Q: What surface of the target, an OsmC family peroxiredoxin, does this 90-residue minibinder cover?
Target: MRKVGITTAKVHVELDYYLKGSVKQGTVENKVTEVRSDFTVESKDSDADVLEIIKIAKQGCFAENLVKNAVPLKSSCLLNGKEIDVT
Starting binder: DFELFSLLILERAIIAAMKKFLDELRALFEDDNDDDGEYTGRLSITAVMTKGKDPTVSVTVEPNGKNAPYAKKLAPKLAKSASDALKKMM

Here is the predicted structure of the unmutated complex.
């Protein structure tokens, strides 16, 4: 990995959400409708070197990739040692 | 290179704080189980790491419609938790 000096790193993230409905009626709906991220970087090294490193860092971020991509969810539950269908 | 890896750590800590916020908000909503409810808004988190200094985290909640005042009380707790987590990773 290239050696690139960074003097300041700033990450700002915004998340829009809603949660609505009734637990009693079983109509609850929740959603994160958008996630926005902003990166601010200060460095004494060249812009090209810093940009390359920022891109590599973003490519390796599992949290960001989960936001951008649909992933199948499989769930299971044991209740007192017995498998219970919670789907 | 630790300095650039810090961008990943900052984003990771922010996402964990967002998850904690949403989990606590859902728990509050589920305690109100007699009437229809609506919680909406925008959570904003900023994390800064400067060479030679402790990291800082700020958290704000901006309602976009009706929103529980409890959500605003979570912001300083999340900021402290995220800042402490970042210090441990450094």
């Amino acid at each position: 990995m290239r050696k690139v000096g960074i003097t300041t790193a700033k990450v700002h993230v915004e998340l829009d959400y809603y949660l609505k409905g009734s637990v009693k009626q079983g109509t609850v709906e929740n959603k994160v409708t958008e996630v926005r991220s902003d990166f601010t970087v200060e460095s004494k090294d060249s812009d090209a070197d810093v940009l390359e490193i920022i891109k590599i860092a973003k490519q390796g971020c599992f949290a960001e990739n989960l936001v951008k991509n649909a992933v199948p969810l499989k769930s299971s539950c044991l209740l007192n040692g017995k498998e219970i269908d919670v789907t | 290179d630790f300095e650039l890896f810090s961008l990943l750590i900052l984003e990771r800590a922010i996402i964990a704080a967002m998850k904690k916020f949403l989990d606590e908000l859902r728990a509050l909503f589920e305690d109100d189980n007699d009437d229809d409810g609506e919680y909406t808004g925008r959570l904003s988190i900023t994390a800064v790491m400067t060479k030679g200094k402790d990291p800082t985290v700020s958290v704000t909640v901006e309602p976009n419609g009706k929103n529980a005042p409890y959500a605003k009380k979570l912001a300083p707790k999340l900021a402290k938790s995220a800042s402490d987590a970042l210090k441990k990773m450094m």

A: It covers an exposed strand edge and the mostly nonpolar surface beside it. The binder's first strand pairs with the target backbone from T7 to G21, while its first helix lies across target side chains including V13, L15, Y17 and A57. All structures and binding verdicts here come from computation, not experiment.

Q: With the starting binder as the reference, how does the mutant E30L+L43R+V61F fare?

A: It ranks far worse. Binder position 30 lets go of target V23. R43 keeps its backbone hydrogen bond to target L15 and reaches target Y17, which binder F21 leaves. A charge may sit badly among these nonpolar groups.

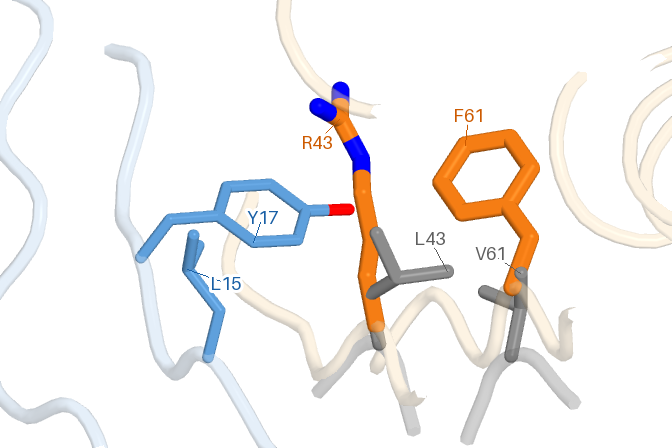
L43R and V61F near target L15 and Y17, with old side chains gray, new ones orange and target residues blue. Here and below, any dashes link polar atoms that lie close in one sampled model; the description keeps to bonds found in a majority of the models.

Q: What about L4M+I14Y+F29Y?

A: It is a poorer predicted binder. M4 loses target A57, and the bulkier Y14 trades target V11 for V35 and A63. Y29 hydrogen-bonds to the backbone of target G21, but binder G37 loses its own bond there, possibly cancelling the gain.

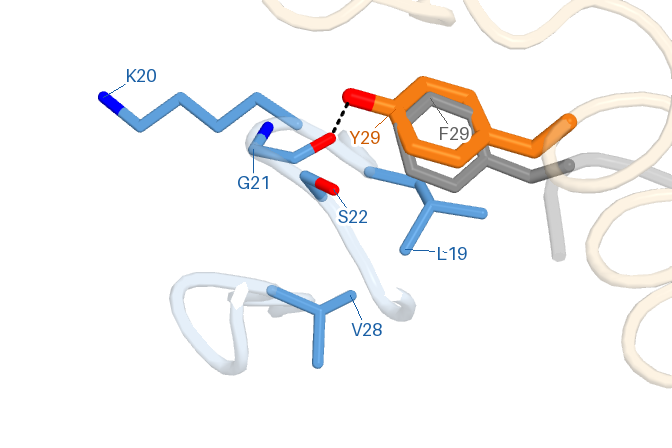
F29Y beside target L19, K20 and G21.

Q: And L8I+F21Y+T40V?

A: The ranking is about level. I8 still meets target A57, Y21 adds a hydrogen bond to target Y17, and V40 loosens against target Y18. These small shifts may offset one another.

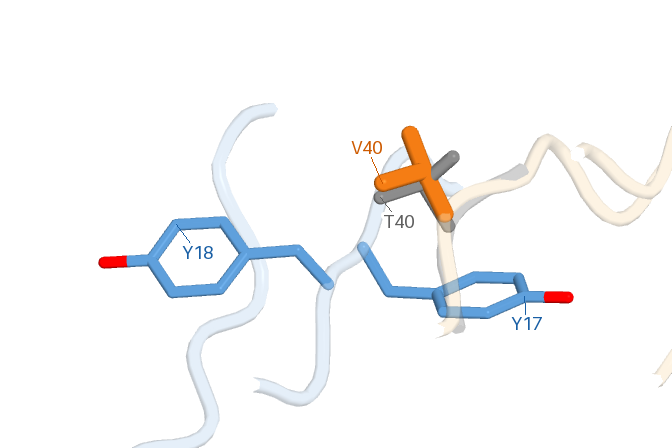
T40V near target Y17 and Y18.

Q: What does F29L+R42K+I45V do?

A: Predicted binding hardly changes. The smaller L29 only grazes target L19, K42 drops the salt bridges to target E14 and D16, and V45 keeps its strand pairing. Binder E3 gains a salt bridge to target K3, but the lost contacts may simply matter little.

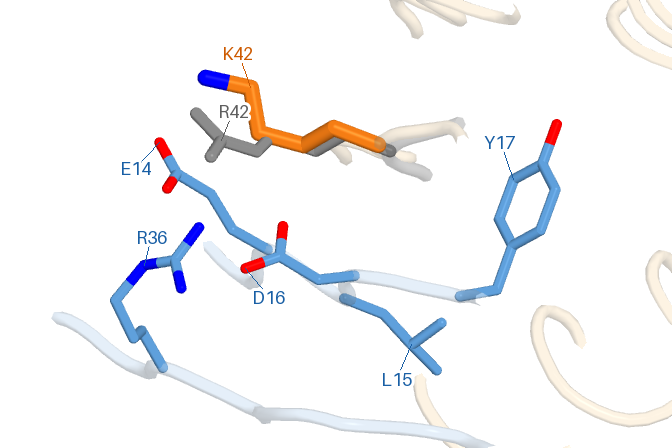
R42K among target E14, D16 and R36.

Q: How about L4I+E11Y+N33Y?

A: It ranks about the same. I4 moves from target A57 to M1 and I53. Y11 replaces a like-charge approach to target E64 with a hydrogen bond, and Y33 rests against target V23. These favorable-looking contacts bring no clear advantage.

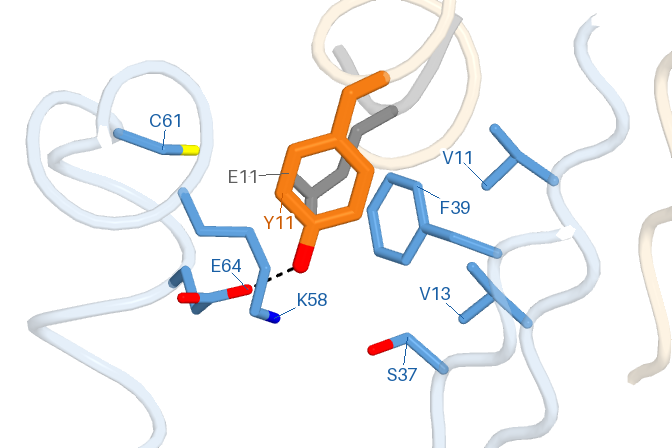
E11Y near target F39, C61 and E64.

Q: Where does F2L+K19L+Y39V land?

A: It ranks higher and becomes the reference. L2 gains a backbone hydrogen bond and nonpolar contact with target I6. V39, a shape that suits strands, keeps its pairing with target L19 and now nestles against it; binder L19 stays off the interface. Binder F5 also reaches target A57, and L8 reaches target F39 and K58. The helix seems better seated, though no single substitution can be credited.

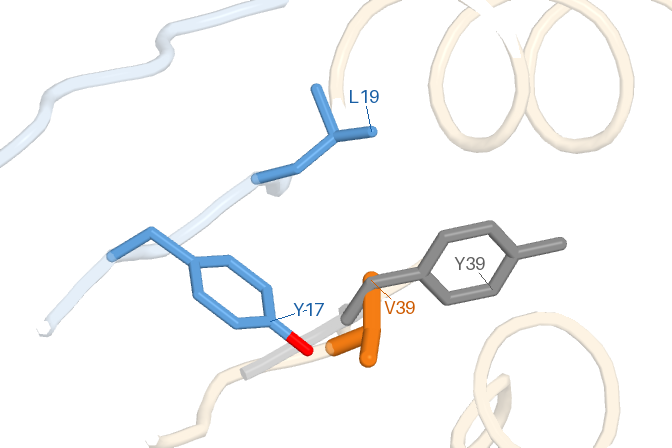
Y39V beside target Y17 and L19.

Q: On that background, what does L25W+D35N+P63I give?

A: The modelled interaction gets weaker. W25 shifts from target Y17 to L19, and N35 loses a hydrogen bond to target S22. Binder F29 leaves target K20, G21 and V28, perhaps crowded by the large tryptophan.

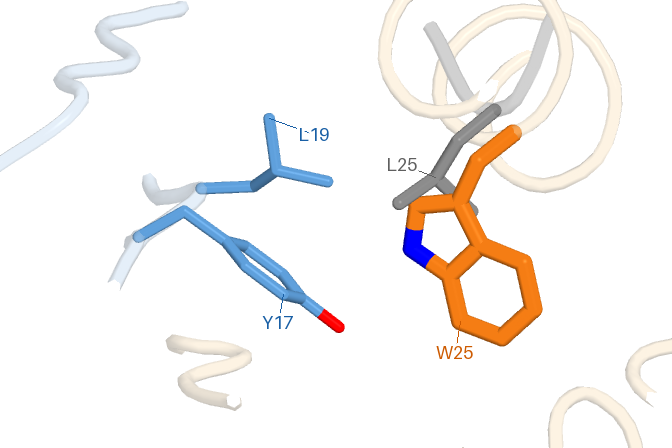
L25W near target Y17 and L19.

Q: And E11A+E38Q+G41I?

A: It ranks lower. A11 escapes the like charge of target E64 but forfeits a hydrogen bond to target S37. Q38 keeps target K20, and I41 adds contact with target Y17. Binder F5 and L8 lose their recently gained contacts, suggesting a shifted helix.

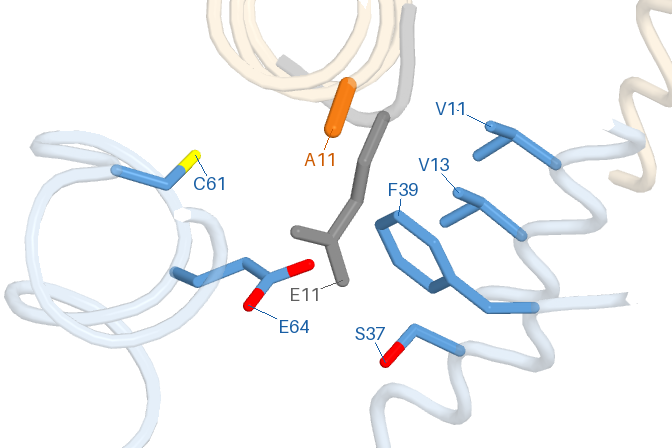
E11A facing target S37, F39 and E64.

Q: What happens with L4I+T40V+A47P?

A: It is a better predicted binder and takes over as the reference. The branched I4 adds target V41 to its contacts with I6, I53 and I54. P47 fits against target V11 and keeps a backbone hydrogen bond, which proline can still accept. V40 loosens against target Y18. L4I and T40V each appeared in neutral mutants, but with other partners, so the gain cannot be assigned to proline alone.

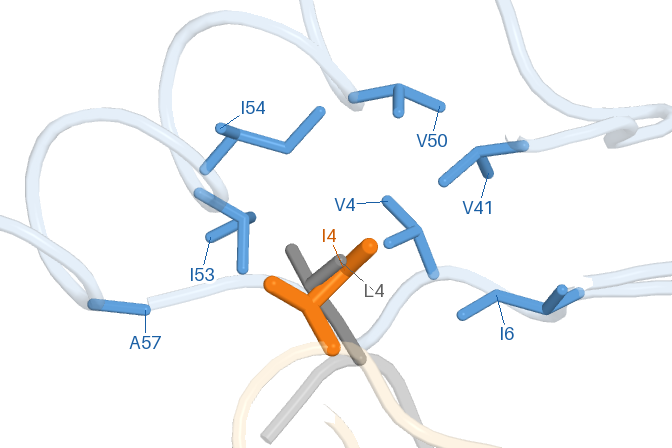
L4I among target I6, V41, I53 and I54.

Q: How does E11Q+E30D+S44A compare?

A: It is predicted to bind worse. Q11 sheds its charge and hydrogen-bonds to both target S37 and E64, while D30 and A44 keep similar contacts. Binder L22 loses target L15 and F29 loses target K20, but the substituted residues' own contacts don't explain the drop.

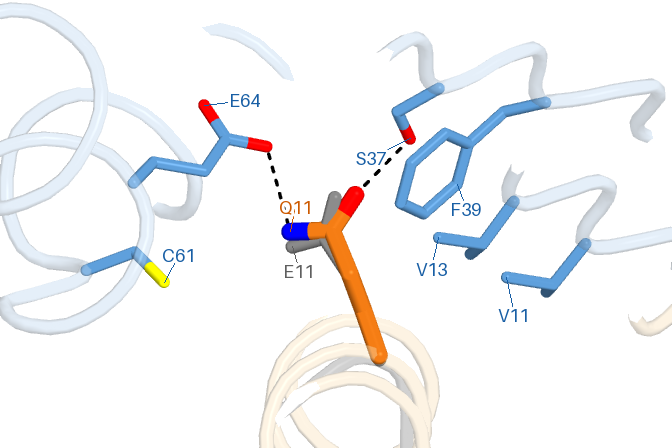
E11Q near target S37, F39 and E64.

Q: What of I4L+L8A+I15K?

A: The modelled interaction gets much weaker. L4 retains only target I53, and A8 is too short to reach the target patch around F39, A57 and C61. K15 touches target A63, but binder F5 and L7 also lose contacts. Lost nonpolar burial is the likely cost.

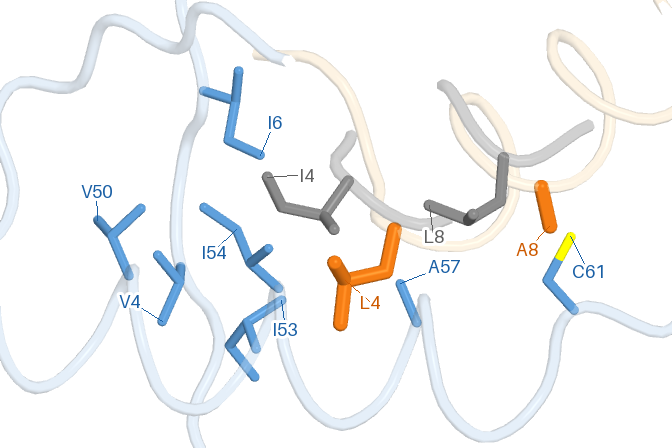
I4L and L8A near target I6, I53, I54 and A57.

Q: And E11R+I15F+P47L?

A: It ranks far lower. R11 forms a salt bridge with target E64, but approaches the positive target K58 and abandons S37 and F39. F15 spreads over target C61, A63, E64 and V67, while L47 keeps only its backbone bond to target V11. Binder I4 and F5 lose contacts, so the bulkier residues may displace the helix.

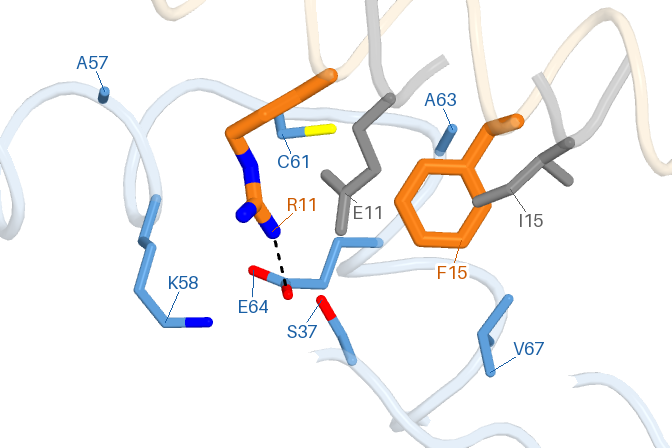
E11R and I15F near target K58, C61, A63 and E64.

Q: How does I14V+M18Q+T46S fare?

A: It is a much poorer predicted binder. V14 still meets target V13, and S46 keeps its hydrogen bond to target H12 but loses K10. Q18 bonds to the backbone of target V13, yet puts a polar amide against V13 and L15, which probably suit methionine better.

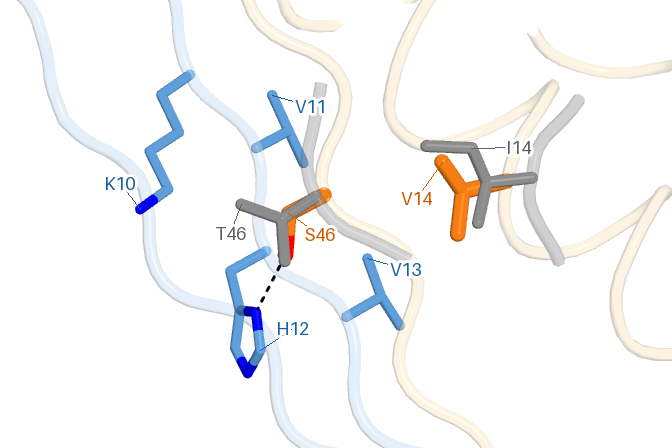
T46S and I14V near target K10, H12 and V13.

Q: What does D34M+M49D+K51P do?

A: It ranks worse. M34 gains contacts with the target loop from S22 to K24, but D49 and P51 lose their backbone bonds to target A9 and T7. Aspartate favors strands poorly and proline has no amide hydrogen, so the pairing plausibly frays.

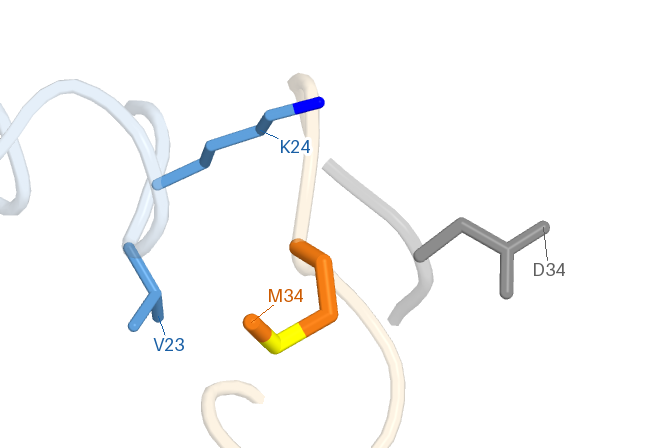
D34M beside target V23 and K24.

Q: What about E3L+D34L+E62L?

A: It is predicted to bind far worse. L34 gains backbone bonds to that same target loop, L3 and L62 remain peripheral, and binder M49 loses side-chain contact with target A9. The contacts don't account for so large a fall.

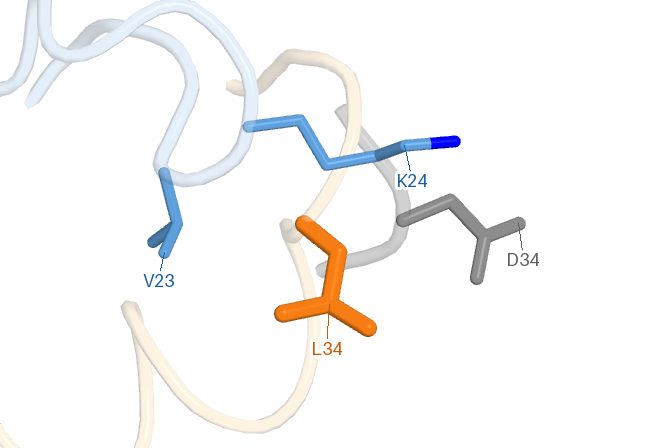
D34L beside target V23 and K24.

Q: And F5N+L22F+D36V?

A: This mutant ranks far lower. The small, polar N5 gives up target M1, I53 and A57. F22 leaves target L15 and Y17 for V32, and V36 loses its faint loop contacts. Nonpolar anchoring appears to suffer at separate points along the helix.

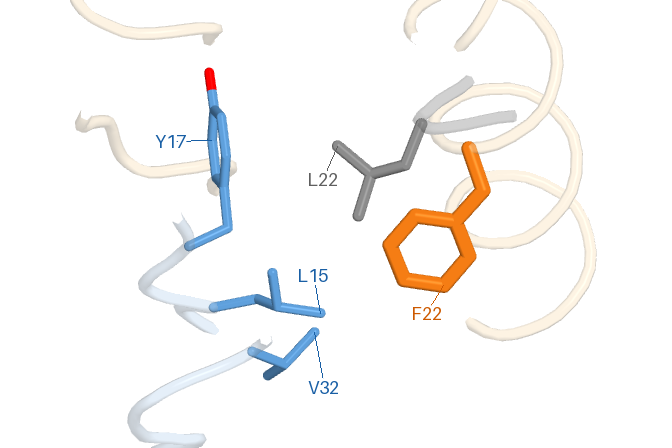
L22F near target L15, Y17 and V32.

Q: Where does E3W+L8V+M49T land?

A: Predicted binding is much weaker. W3 leans on target K3, but the shorter V8 retains only target A57. T49 keeps its backbone bond to target A9 without the side-chain contact. As with alanine, position 8 seems to lack the reach it needs.

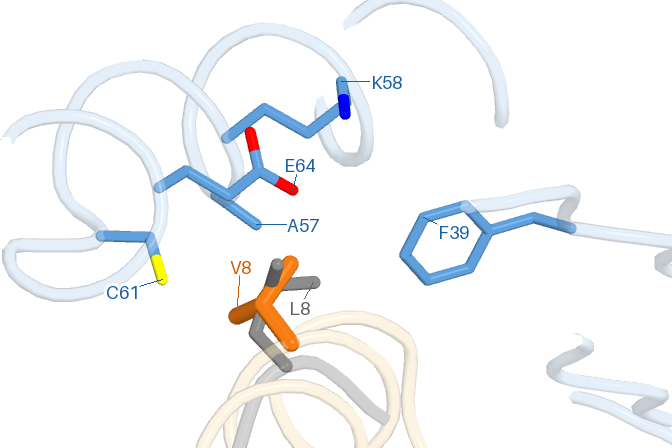
L8V facing target F39, A57 and C61.

Q: How about F5M+L22F+G41A?

A: It ranks far worse. Neither M5 nor F22 holds a lasting target contact, while A41 keeps its pairing with target Y17. Even a nonpolar methionine may not replace the ring at position 5, but both mutants changing F5 also carry L22F, so the effects cannot be separated.

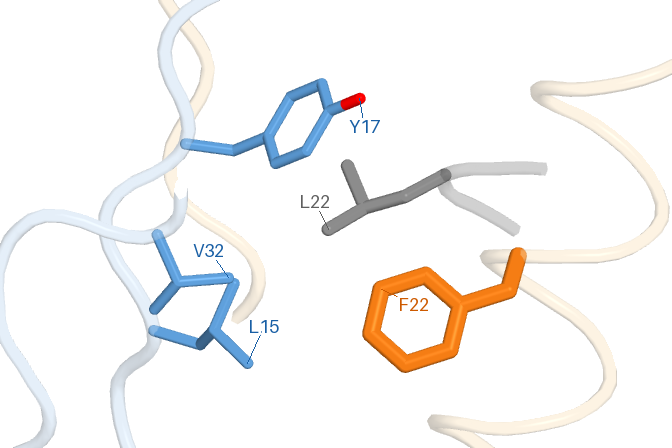
L22F with target L15, Y17 and V32.

Q: Which design comes out best overall?

A: The one carrying F2L+L4I+K19L+Y39V+T40V+A47P. It ranks far better than the start, and its interface is predicted with confidence.
Final binder: DLEIFSLLILERAIIAAMLKFLDELRALFEDDNDDDGEVVGRLSITPVMTKGKDPTVSVTVEPNGKNAPYAKKLAPKLAKSASDALKKMM

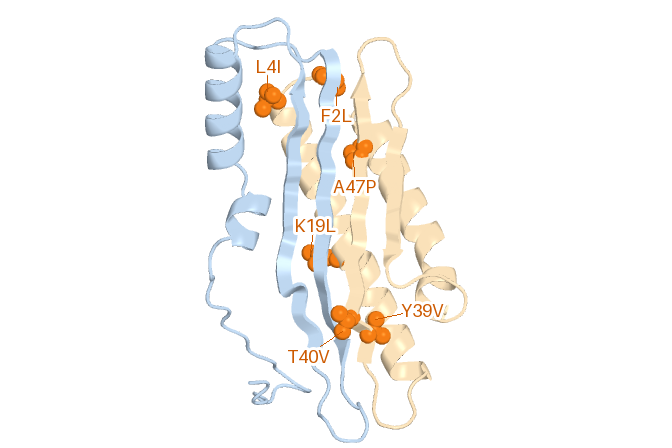
The final complex, with the target pale blue, the binder pale orange and the side chains that differ from the start as orange spheres.

Q: What does this target want from a binder?

A: The predictions favor an unbroken strand pairing, running from binder G37 to K51 against target G21 to T7. Along it, nonpolar side chains at binder positions 39, 43, 47 and 49 cover target L19, Y17, V11 and A9, while T46 hydrogen-bonds to target H12.

They also favor a closely fitted hydrophobic helix face: branched I4 and aromatic F5 around target I53, leucines at 7 and 8 against target F39, M18 over target V13 and L15, and leucines at 22 and 25 by target Y17. Glutamate at binder position 11, bonded to target S37, stays despite the nearby target E64.

Since substitutions always come in groups, the cautions are inferences. The predictions disfavor shortening L8, replacing F5, enlarging L22 or L25, making positions 18 or 43 polar, and disrupting the strand at 49 and 51. Extra loop contacts or a new salt bridge do not appear to repay such losses.